Scientist: The target is a DUF2591 domain-containing protein from Pseudomonadota: MTRMIEVKVAELSGRALDWAVDAVVSGRPLEVRHHKSGNGEWAFFHEDIPYQQGPAPYSTDWAKGGPLIQKYRISVTGPGHSLGFWSAHMLGSEVMSSCQGLNALQAACRRLVYERLGDTVSVPAELVGGGV

The starting minibinder is: MRRRAAYILRVRTPDGRRYRVLVNEDNNIIAAVSDEGEPVPEEEAAEIVREAVEKGLLEGRHVLLTDEELEEIERAAEEDPEALKELLERIYRR

A model of the two together, with the target as the first chain:
């Protein structure tokens, strides 16, 4: 049984961000459960069908996250001379919000999640507090 | 009349201080002001924003600015931080 918590998109990173991106691109959020063994390992499920690998690493692997930039027409701006962060926005969206990240994929993935799920997202608590 | 893309960021520190930061289309900070109306030097603002990005303590909007608006913002940043704060808030809300 996985507790869900509300998290601001600006706070999403790692597996929680990847989970949210997967929910957007697949349209079917993965459930997160502990393994029955009780060893602290996580398992991912969709409609009780196990997904051993979980969501793709969209926010850390260019092969997985990069195509989303083109598919969803996400605009990404790299750091200027004084900044250490990336920005992302979507010109085709009615929502003028932008998202920031420590790298291009993080910014882009956050903006995609924002577009489809809004400013806050309900995510499995186990993915946020270091449980994964 | 040409418009330039920019980002306006509403930024917090972990101890609750609040700032507004304007970032131009090349992702450079061009103005920053505290909610108390104190101007913030570019180098300090960059550190504040980076920490906010790491900790998720910001929200931003992509905006389109005219050259006249950019000149007004830059003048306010040098001369009238209360005007800068009001101007950035007005643009953020539109």
């Amino acid at each position: 049984m996985t507790r869900m918590i509300e998290v601001k998109v600006a706070e999403l990173s790692g597996r929680a961000l990847d989970w949210a991106v997967d929910a957007v691109v697949s349209g079917r959020p993965l459930e997160v459960r502990h393994h029955k063994s009780g060893n602290g390992e996580w398992a991912f499920f969709h409609e009780d069908i196990p997904y051993q690998q979980g969501p793709a690493p969209y926010s850390t692997d260019w092969a997985k996250g990069g195509p989303l930039i083109q598919k969803y027409r996400i605009s990404v701006t790299g750091p200027g001379h004084s900044l250490g962060f990336w920005s992302a926005h979507m010109l085709g969206s009615e929502v003028m919000s932008s998202c920031q990240g420590l790298n291009a994929l993080q910014a882009a993935c956050r903006r995609l999640v924002y577009e489809r799920l809004g400013d806050t997202v309900s995510v499995p608590a186990e993915l946020v507090g270091g449980g994964v | 009349m040409r418009r330039r893309a920019a980002y306006i960021l509403r930024v917090r520190t972990p101890d609750g201080r609040r700032y507004r930061v304007l970032v131009n289309e090349d992702n450079n900070i061009i103005a920053a002001v505290s909610d108390e109306g104190e101007p913030v030097p570019e180098e300090e603002a960059a550190e504040i924003v980076r920490e906010a990005v790491e900790k998720g303590l910001l929200e931003g909007r992509h905006v389109l600015l005219t050259d006249e608006e950019l000149e007004e913002i830059e003048r306010a940043a040098e001369e009238d931080p209360e005007a800068l704060k009001e101007l950035l808030e007005r643009i953020y809300r539109r």

Colleague: All structures and binding changes here are a computer model's predictions, not measurements.

Scientist: Take Y7->L/N28->D/G60->I. The binder's strand residue Y7 hydrogen-bonds to the target's T77 and H89, its loop residue N28 to H81, and G60 pairs backbones with the target's S98.

Colleague: Predicted affinity decreases sharply from the start, with no reliable pose. Three hydrogen-bonding sites change together, so the cause is unclear.

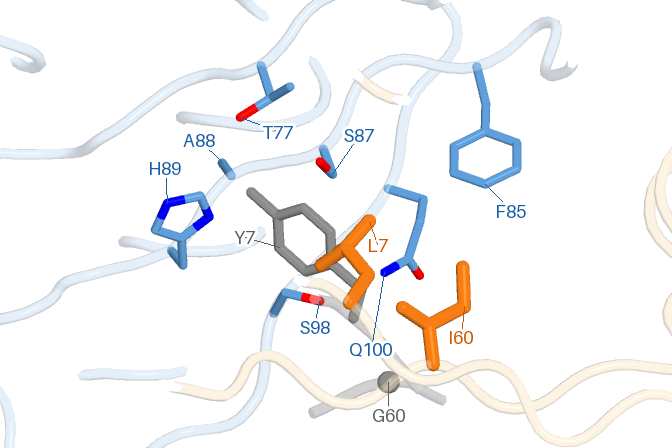
Y7->L/G60->I near T77, H89 and S98, with old side chains gray, new ones orange and target residues blue. In every panel, a dashed line is a polar contact in that particular model; the text counts only contacts that most of the models share.

Scientist: What about N27->F/E54->V/G60->H? Loop residue N27 hydrogen-bonds to the target's G78, G80, F85 and S87, helical E54 touches its L102, and G60 pairs with its S98.

Colleague: That comes out far behind in the prediction, without a dependable placement. Phenylalanine cannot supply asparagine's side-chain hydrogen bonds, which may contribute.

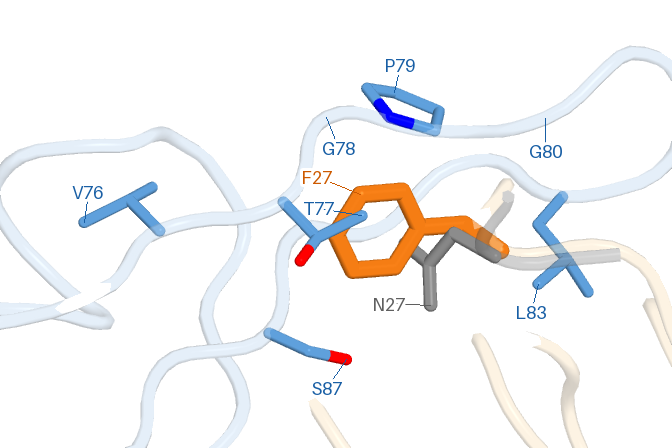
N27->F laid onto the earlier pose, near G78, G80 and S87.

Scientist: And L9->M/R50->F/E54->K? L9 rests on the target's F85, helical R50 hydrogen-bonds to its G84 backbone, and E54 meets its L102.

Colleague: Predicted affinity decreases. M9 adds the target's Q100, F50 lies against G84 and L102 without the hydrogen bond, and K54 keeps L102. These contacts don't explain the decline.

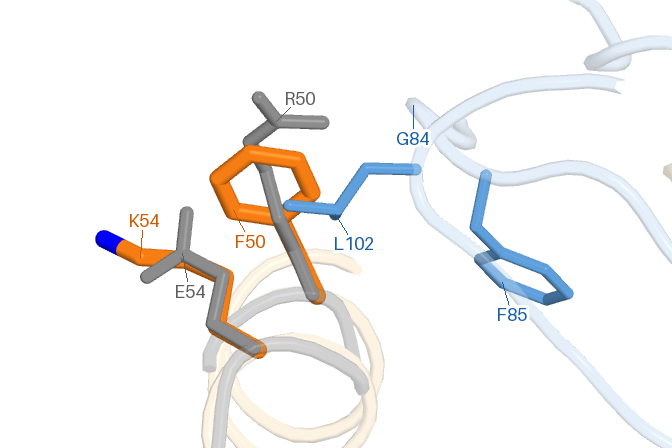
R50->F/E54->K beside G84, F85 and L102.

Scientist: Next is D26->L/N28->L/R50->Q. D26 grazes the target's T77–G80, N28 bonds to its H81, and R50 to its G84.

Colleague: It comes out behind in the prediction. L26 stays peripheral and Q50 keeps the bond, but L28 touches H81 without hydrogen bonding. The binder's R61 and H62 each lose a bond too, so weaker polar anchoring is plausible.

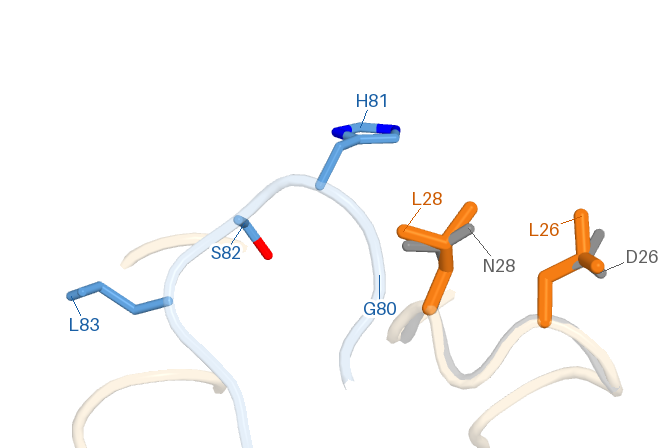
N28->L/D26->L near G80 and H81.

Scientist: How does N27->Y/E42->L/R61->K fare? N27 sits along the target's G78–G80 loop, E42 hydrogen-bonds to its S82, and R61's backbone to its S98.

Colleague: Predicted affinity decreases greatly, and the pose is uncertain. Tyrosine, like phenylalanine, may be too large at 27, though neither is isolated.

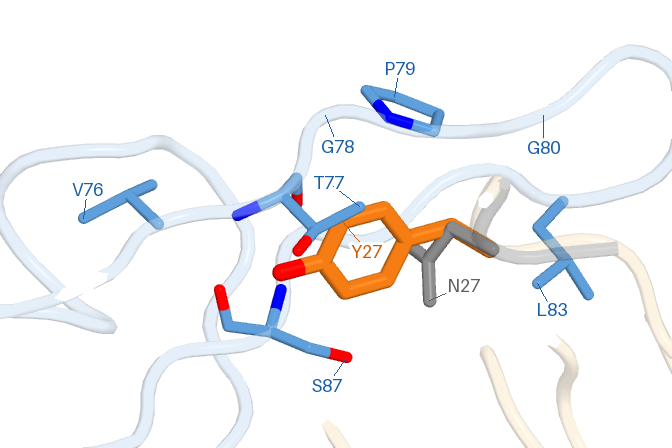
N27->Y laid onto the earlier pose, near G78, P79 and G80.

Scientist: Consider Y7->Q/G56->Y/R61->L. Y7 covers the target's S87, H89 and S98, G56 skims its A10 and E11, and R61 bonds to its S98.

Colleague: This falls far behind in the prediction, with no trustworthy pose. Losing the ring at 7 could matter, as could replacing a flexible loop glycine.

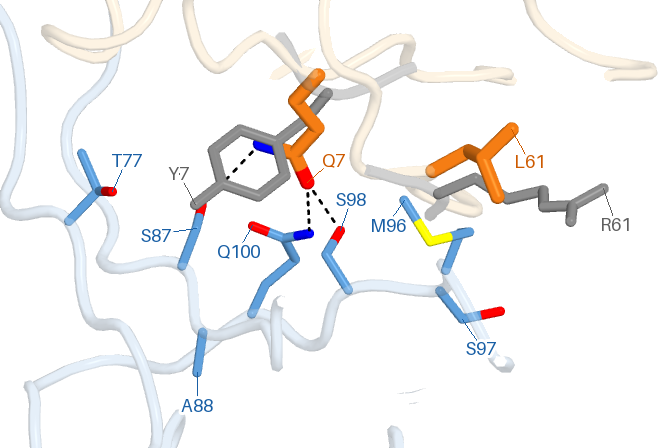
Y7->Q/R61->L near T77, S87 and S98.

Scientist: What about N27->H/R61->K/H62->F? N27 bonds to the target's loop and R61 to its S98, while H62 hydrogen-bonds to its H89 and pairs backbones with its M96.

Colleague: Predicted affinity increases greatly, making this the running best. H27 keeps bonds to the target's G78, G80 and S87 while packing against F85, W86 and S87. K61 touches M96, and F62 trades the H89 bond for contact with L91. A compact polar ring at 27 and a greasy one at 62 probably suit these spots, but the credit is shared.

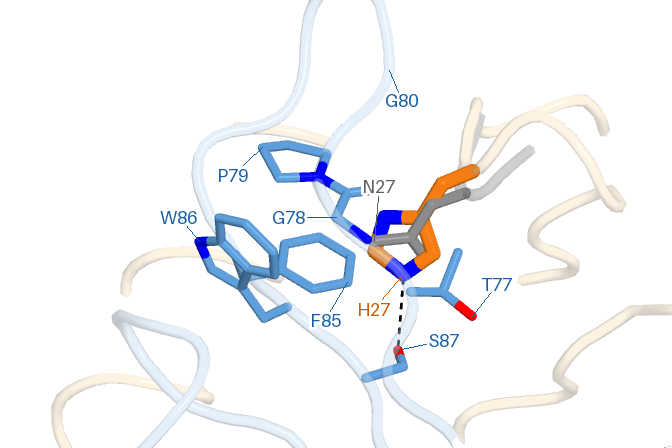
N27->H among G78, F85, W86 and S87.

Scientist: From there, Y7->H/V49->A/L58->I? Y7 bonds to the target's T77 and H89, V49 touches its F85, and L58 its Q100.

Colleague: It comes out ahead in the prediction and becomes the running best. H7 now bonds to the target's S98, while A49 and I58 keep their partners. The binder's V23, R50 and F62 gain packing, suggesting a closer fit.

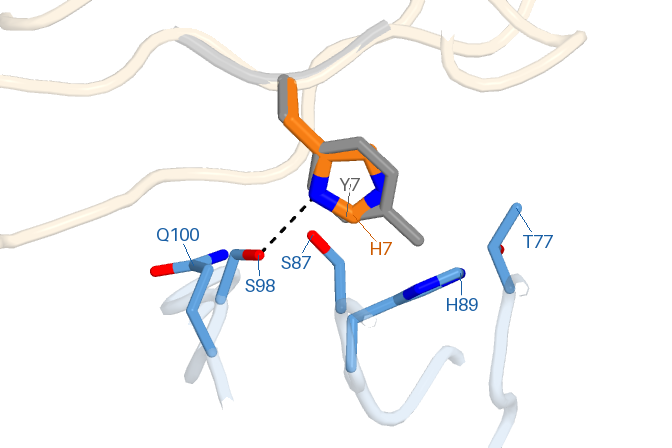
Y7->H beside S87, H89 and S98.

Scientist: Then H27->E/E42->D/K61->Y? H27 bonds to the target's G78, G80 and S87, E42 to its S82, and K61 touches its M96.

Colleague: Predicted affinity decreases steeply. Y61 keeps M96 and bonds to S98, but E27 loses its hydrogen bonds and the shorter D42 no longer holds S82. The loop's polar anchors seem to come undone.

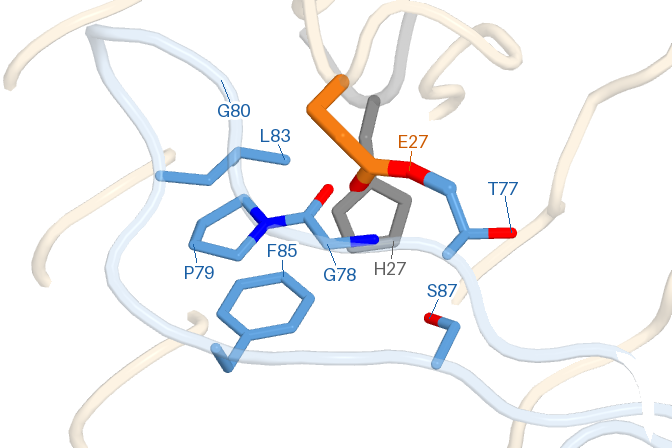
H27->E near G78, G80 and S87.

Scientist: How about N28->V/R50->Y/F62->Q? N28 bonds to the target's H81 backbone, R50 touches its G84, and F62 covers its H89, L91 and M96.

Colleague: The prediction puts it far behind. Y50 adds the target's L102, but V28 merely touches H81 and Q62 loses L91. The missing bond and reduced hydrophobic contact may both cost.

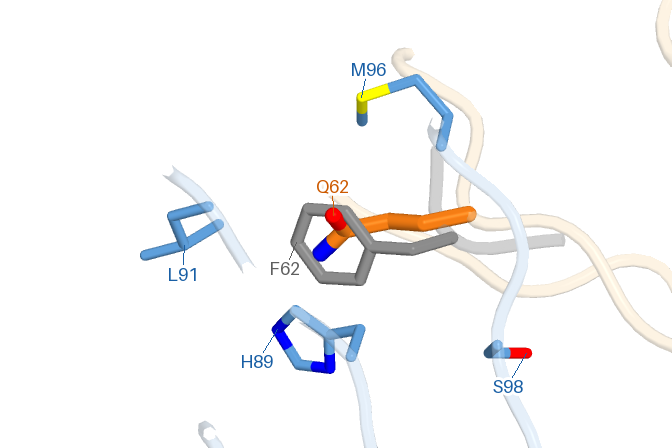
F62->Q near H89, L91 and M96.

Scientist: And N28->V/I58->Y? N28 holds the target's H81, and I58 leans on its Q100.

Colleague: Predicted affinity decreases substantially. Y58 reaches the target's A10 and bonds to Q100's backbone, but V28 has no lasting contact and the binder's V53 loses L102. The new contacts apparently cannot compensate.

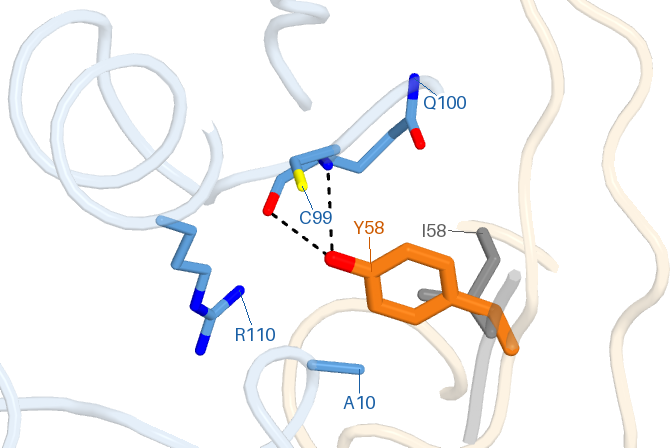
I58->Y beside A10 and Q100.

Scientist: Next, A49->L/V53->A/F62->Y. A49 meets the target's F85, V53 spans its F85 and Q100–L102, and F62 covers its H89, L91 and M96.

Colleague: That lands far behind in the prediction. Y62 keeps those contacts and L49 adds the target's L83, but A53 retains only F85. Shrinking 53 while enlarging 49 probably unsettles the helix's fit.

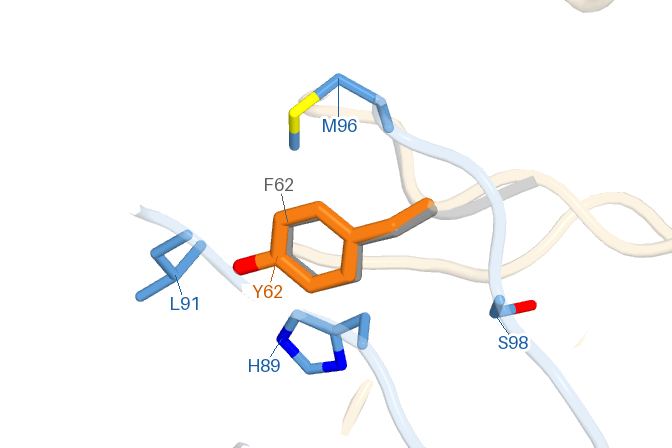
F62->Y beside H89, L91 and M96.

Scientist: What of D26->F/E59->H/K61->F? D26 brushes the target's G78 and G80, E59 its Q100, and K61 rests on its M96.

Colleague: Predicted affinity decreases markedly. F26 stays peripheral and H59 gains the target's S97 and Y114, but F61 hardly reaches M96. The binder's H7 and R50 also lose packing, perhaps reflecting a shifted fit.

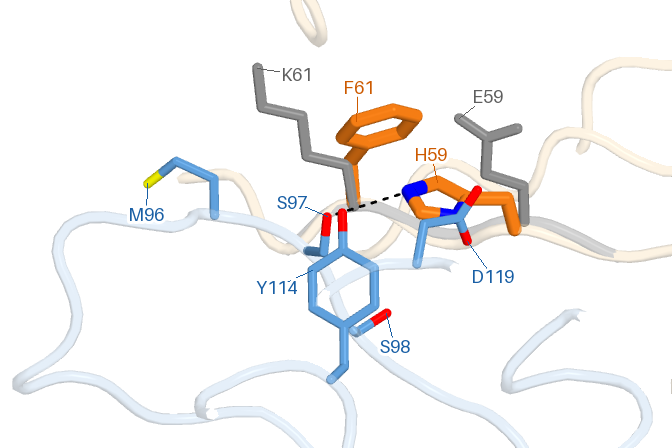
E59->H/K61->F near M96, S97 and Y114.

Scientist: Consider H7->L/N28->Q/R50->L. H7 bonds to the target's S98, N28 to its H81, and R50 touches its G84.

Colleague: It finishes far behind in the prediction. L50 adds the target's F85, but L7 makes only glancing contact, Q28 loses the H81 bond, and the binder's H27 unpairs from G80. Those lost bonds are likely contributors.

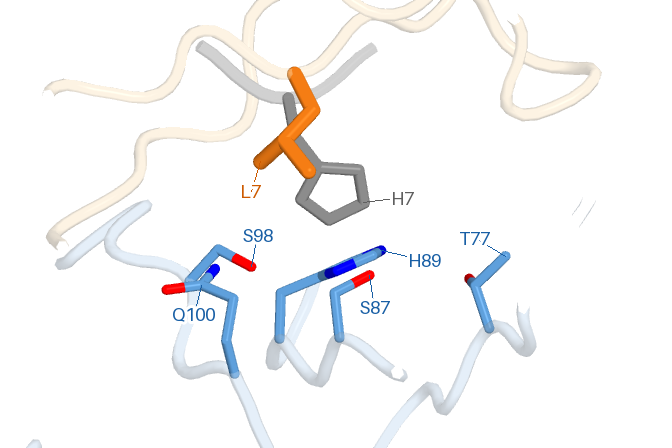
H7->L near S87, H89 and S98.

Scientist: And A49->M/I58->L/G60->N? A49 touches the target's F85, I58 its Q100, and G60 pairs with its S98.

Colleague: Predicted affinity decreases heavily, and no convincing pose emerges. Every design replacing G60 behaves this way, hinting that the strand pairing leaves little room for a side chain.

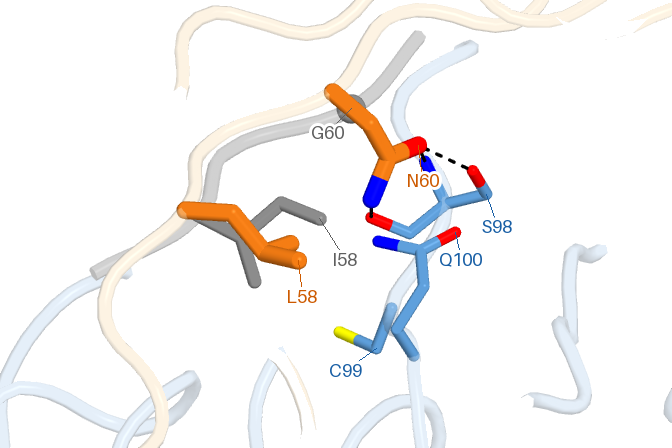
G60->N/I58->L near S98 and Q100.

Scientist: What about L9->Y/R50->L? L9 touches the target's F85 and Q100, and R50 its G84.

Colleague: Predicted affinity increases, giving a new running best. Y9 keeps both partners and hydrogen-bonds to the target's S87, while the binder's L50 and I58 gain F85. H7 trades its contacts for T77. Fuller burial of F85 and the hydroxyl's bond may explain the gain, though L50 also appears in a design that falls behind.

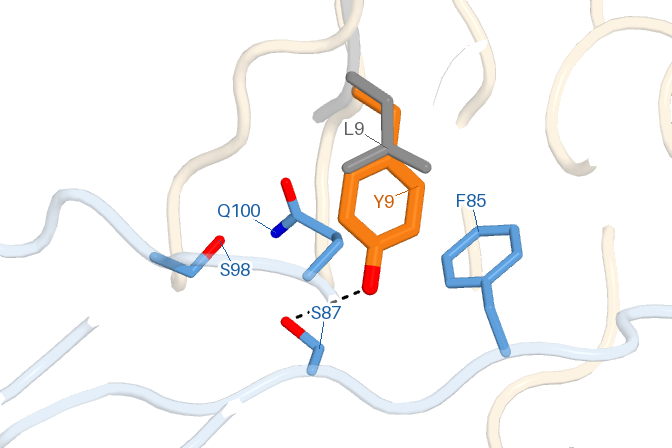
L9->Y beside F85, S87 and Q100.

Scientist: Then D26->E/A46->L/K55->R? D26 skims the target's G80, A46 touches its S82, and K55 grazes its E11.

Colleague: This comes out behind in the prediction. E26 and R55 remain marginal, and L46 adds the target's L83. The contacts offer no clear reason.

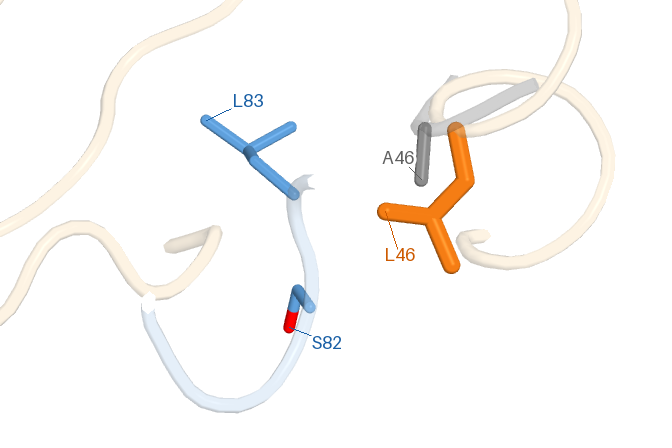
A46->L beside S82 and L83.

Scientist: How does H27->M/G56->M/I58->M do? H27 bonds to the target's G78, G56 brushes its A10 and E11, and I58 touches its F85 and Q100.

Colleague: Predicted affinity decreases sharply, leaving the pose in doubt. Methionine cannot donate histidine's hydrogen bond, though the other mutations may matter too.

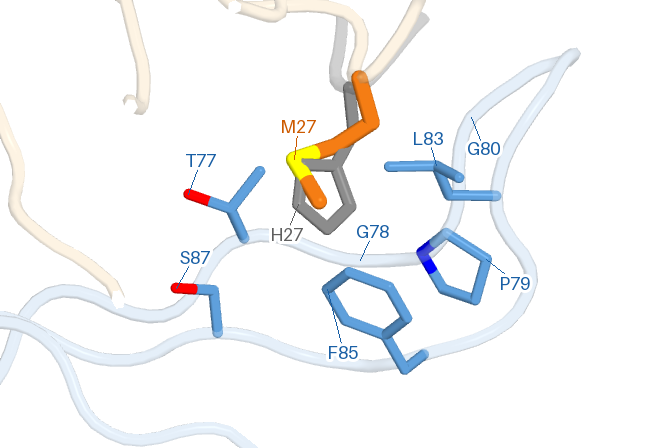
H27->M near G78, L83 and F85.

Scientist: And D26->N/I29->V/F62->Y? D26 grazes the target's G80, I29 touches its L83, and F62 its H89 and L91.

Colleague: Predicted affinity is essentially unchanged, so the running best stays. All three keep their contacts, and the binder's H27 adds the target's W86. Tyrosine seems tolerated at 62, pointing to A49->L/V53->A for the earlier drop.

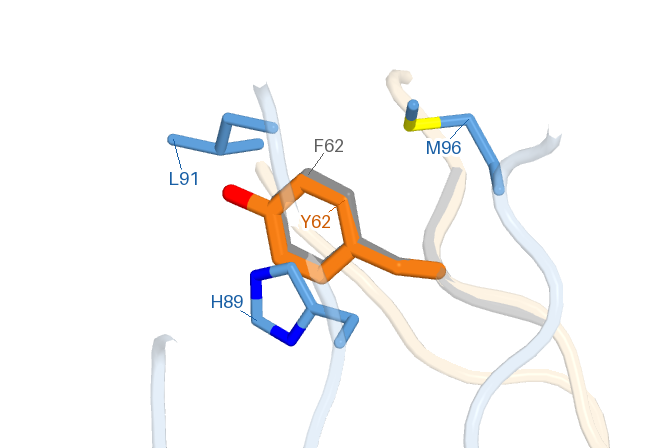
F62->Y near H89, L91 and M96.

Scientist: Which design is best overall?

Colleague: The one carrying Y7->H/L9->Y/N27->H/V49->A/R50->L/L58->I/R61->K/H62->F, far ahead of the start in the prediction: MRRRAAHIYRVRTPDGRRYRVLVNEDHNIIAAVSDEGEPVPEEEAAEIALEAVEKGLIEGKFVLLTDEELEEIERAAEEDPEALKELLERIYRR

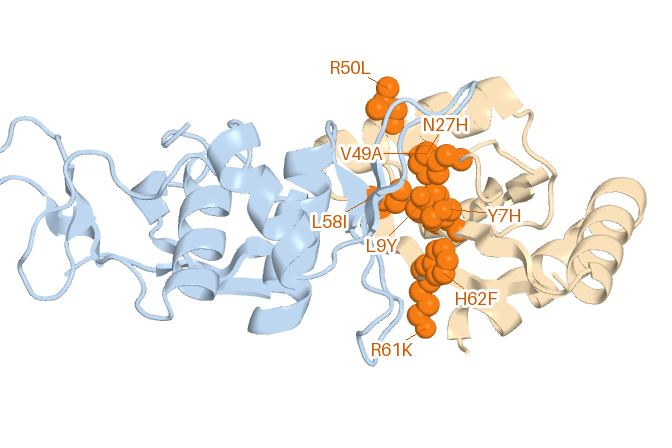
The final complex, target pale blue and binder pale orange, with changed side chains as orange spheres.

Scientist: So what does this target want?

Colleague: The predictions favor surrounding its F85 with hydrophobic side chains: the binder's Y9, small A49, L50, V53 and I58, with Y9 also bonding to S87. Along the target's G78–S82 loop, they favor hydrogen bonds from H27, N28 and E42. Against its M96–S98 strand, they favor backbone pairing through glycine at 60 and an aromatic residue at 62, whose ring covers H89 and L91. A polar ring suits 7.

They disfavor replacing G60 or N28, shrinking V53, and putting larger rings, methionine or glutamate at 27. Since mutations always come in groups, each preference remains an inference.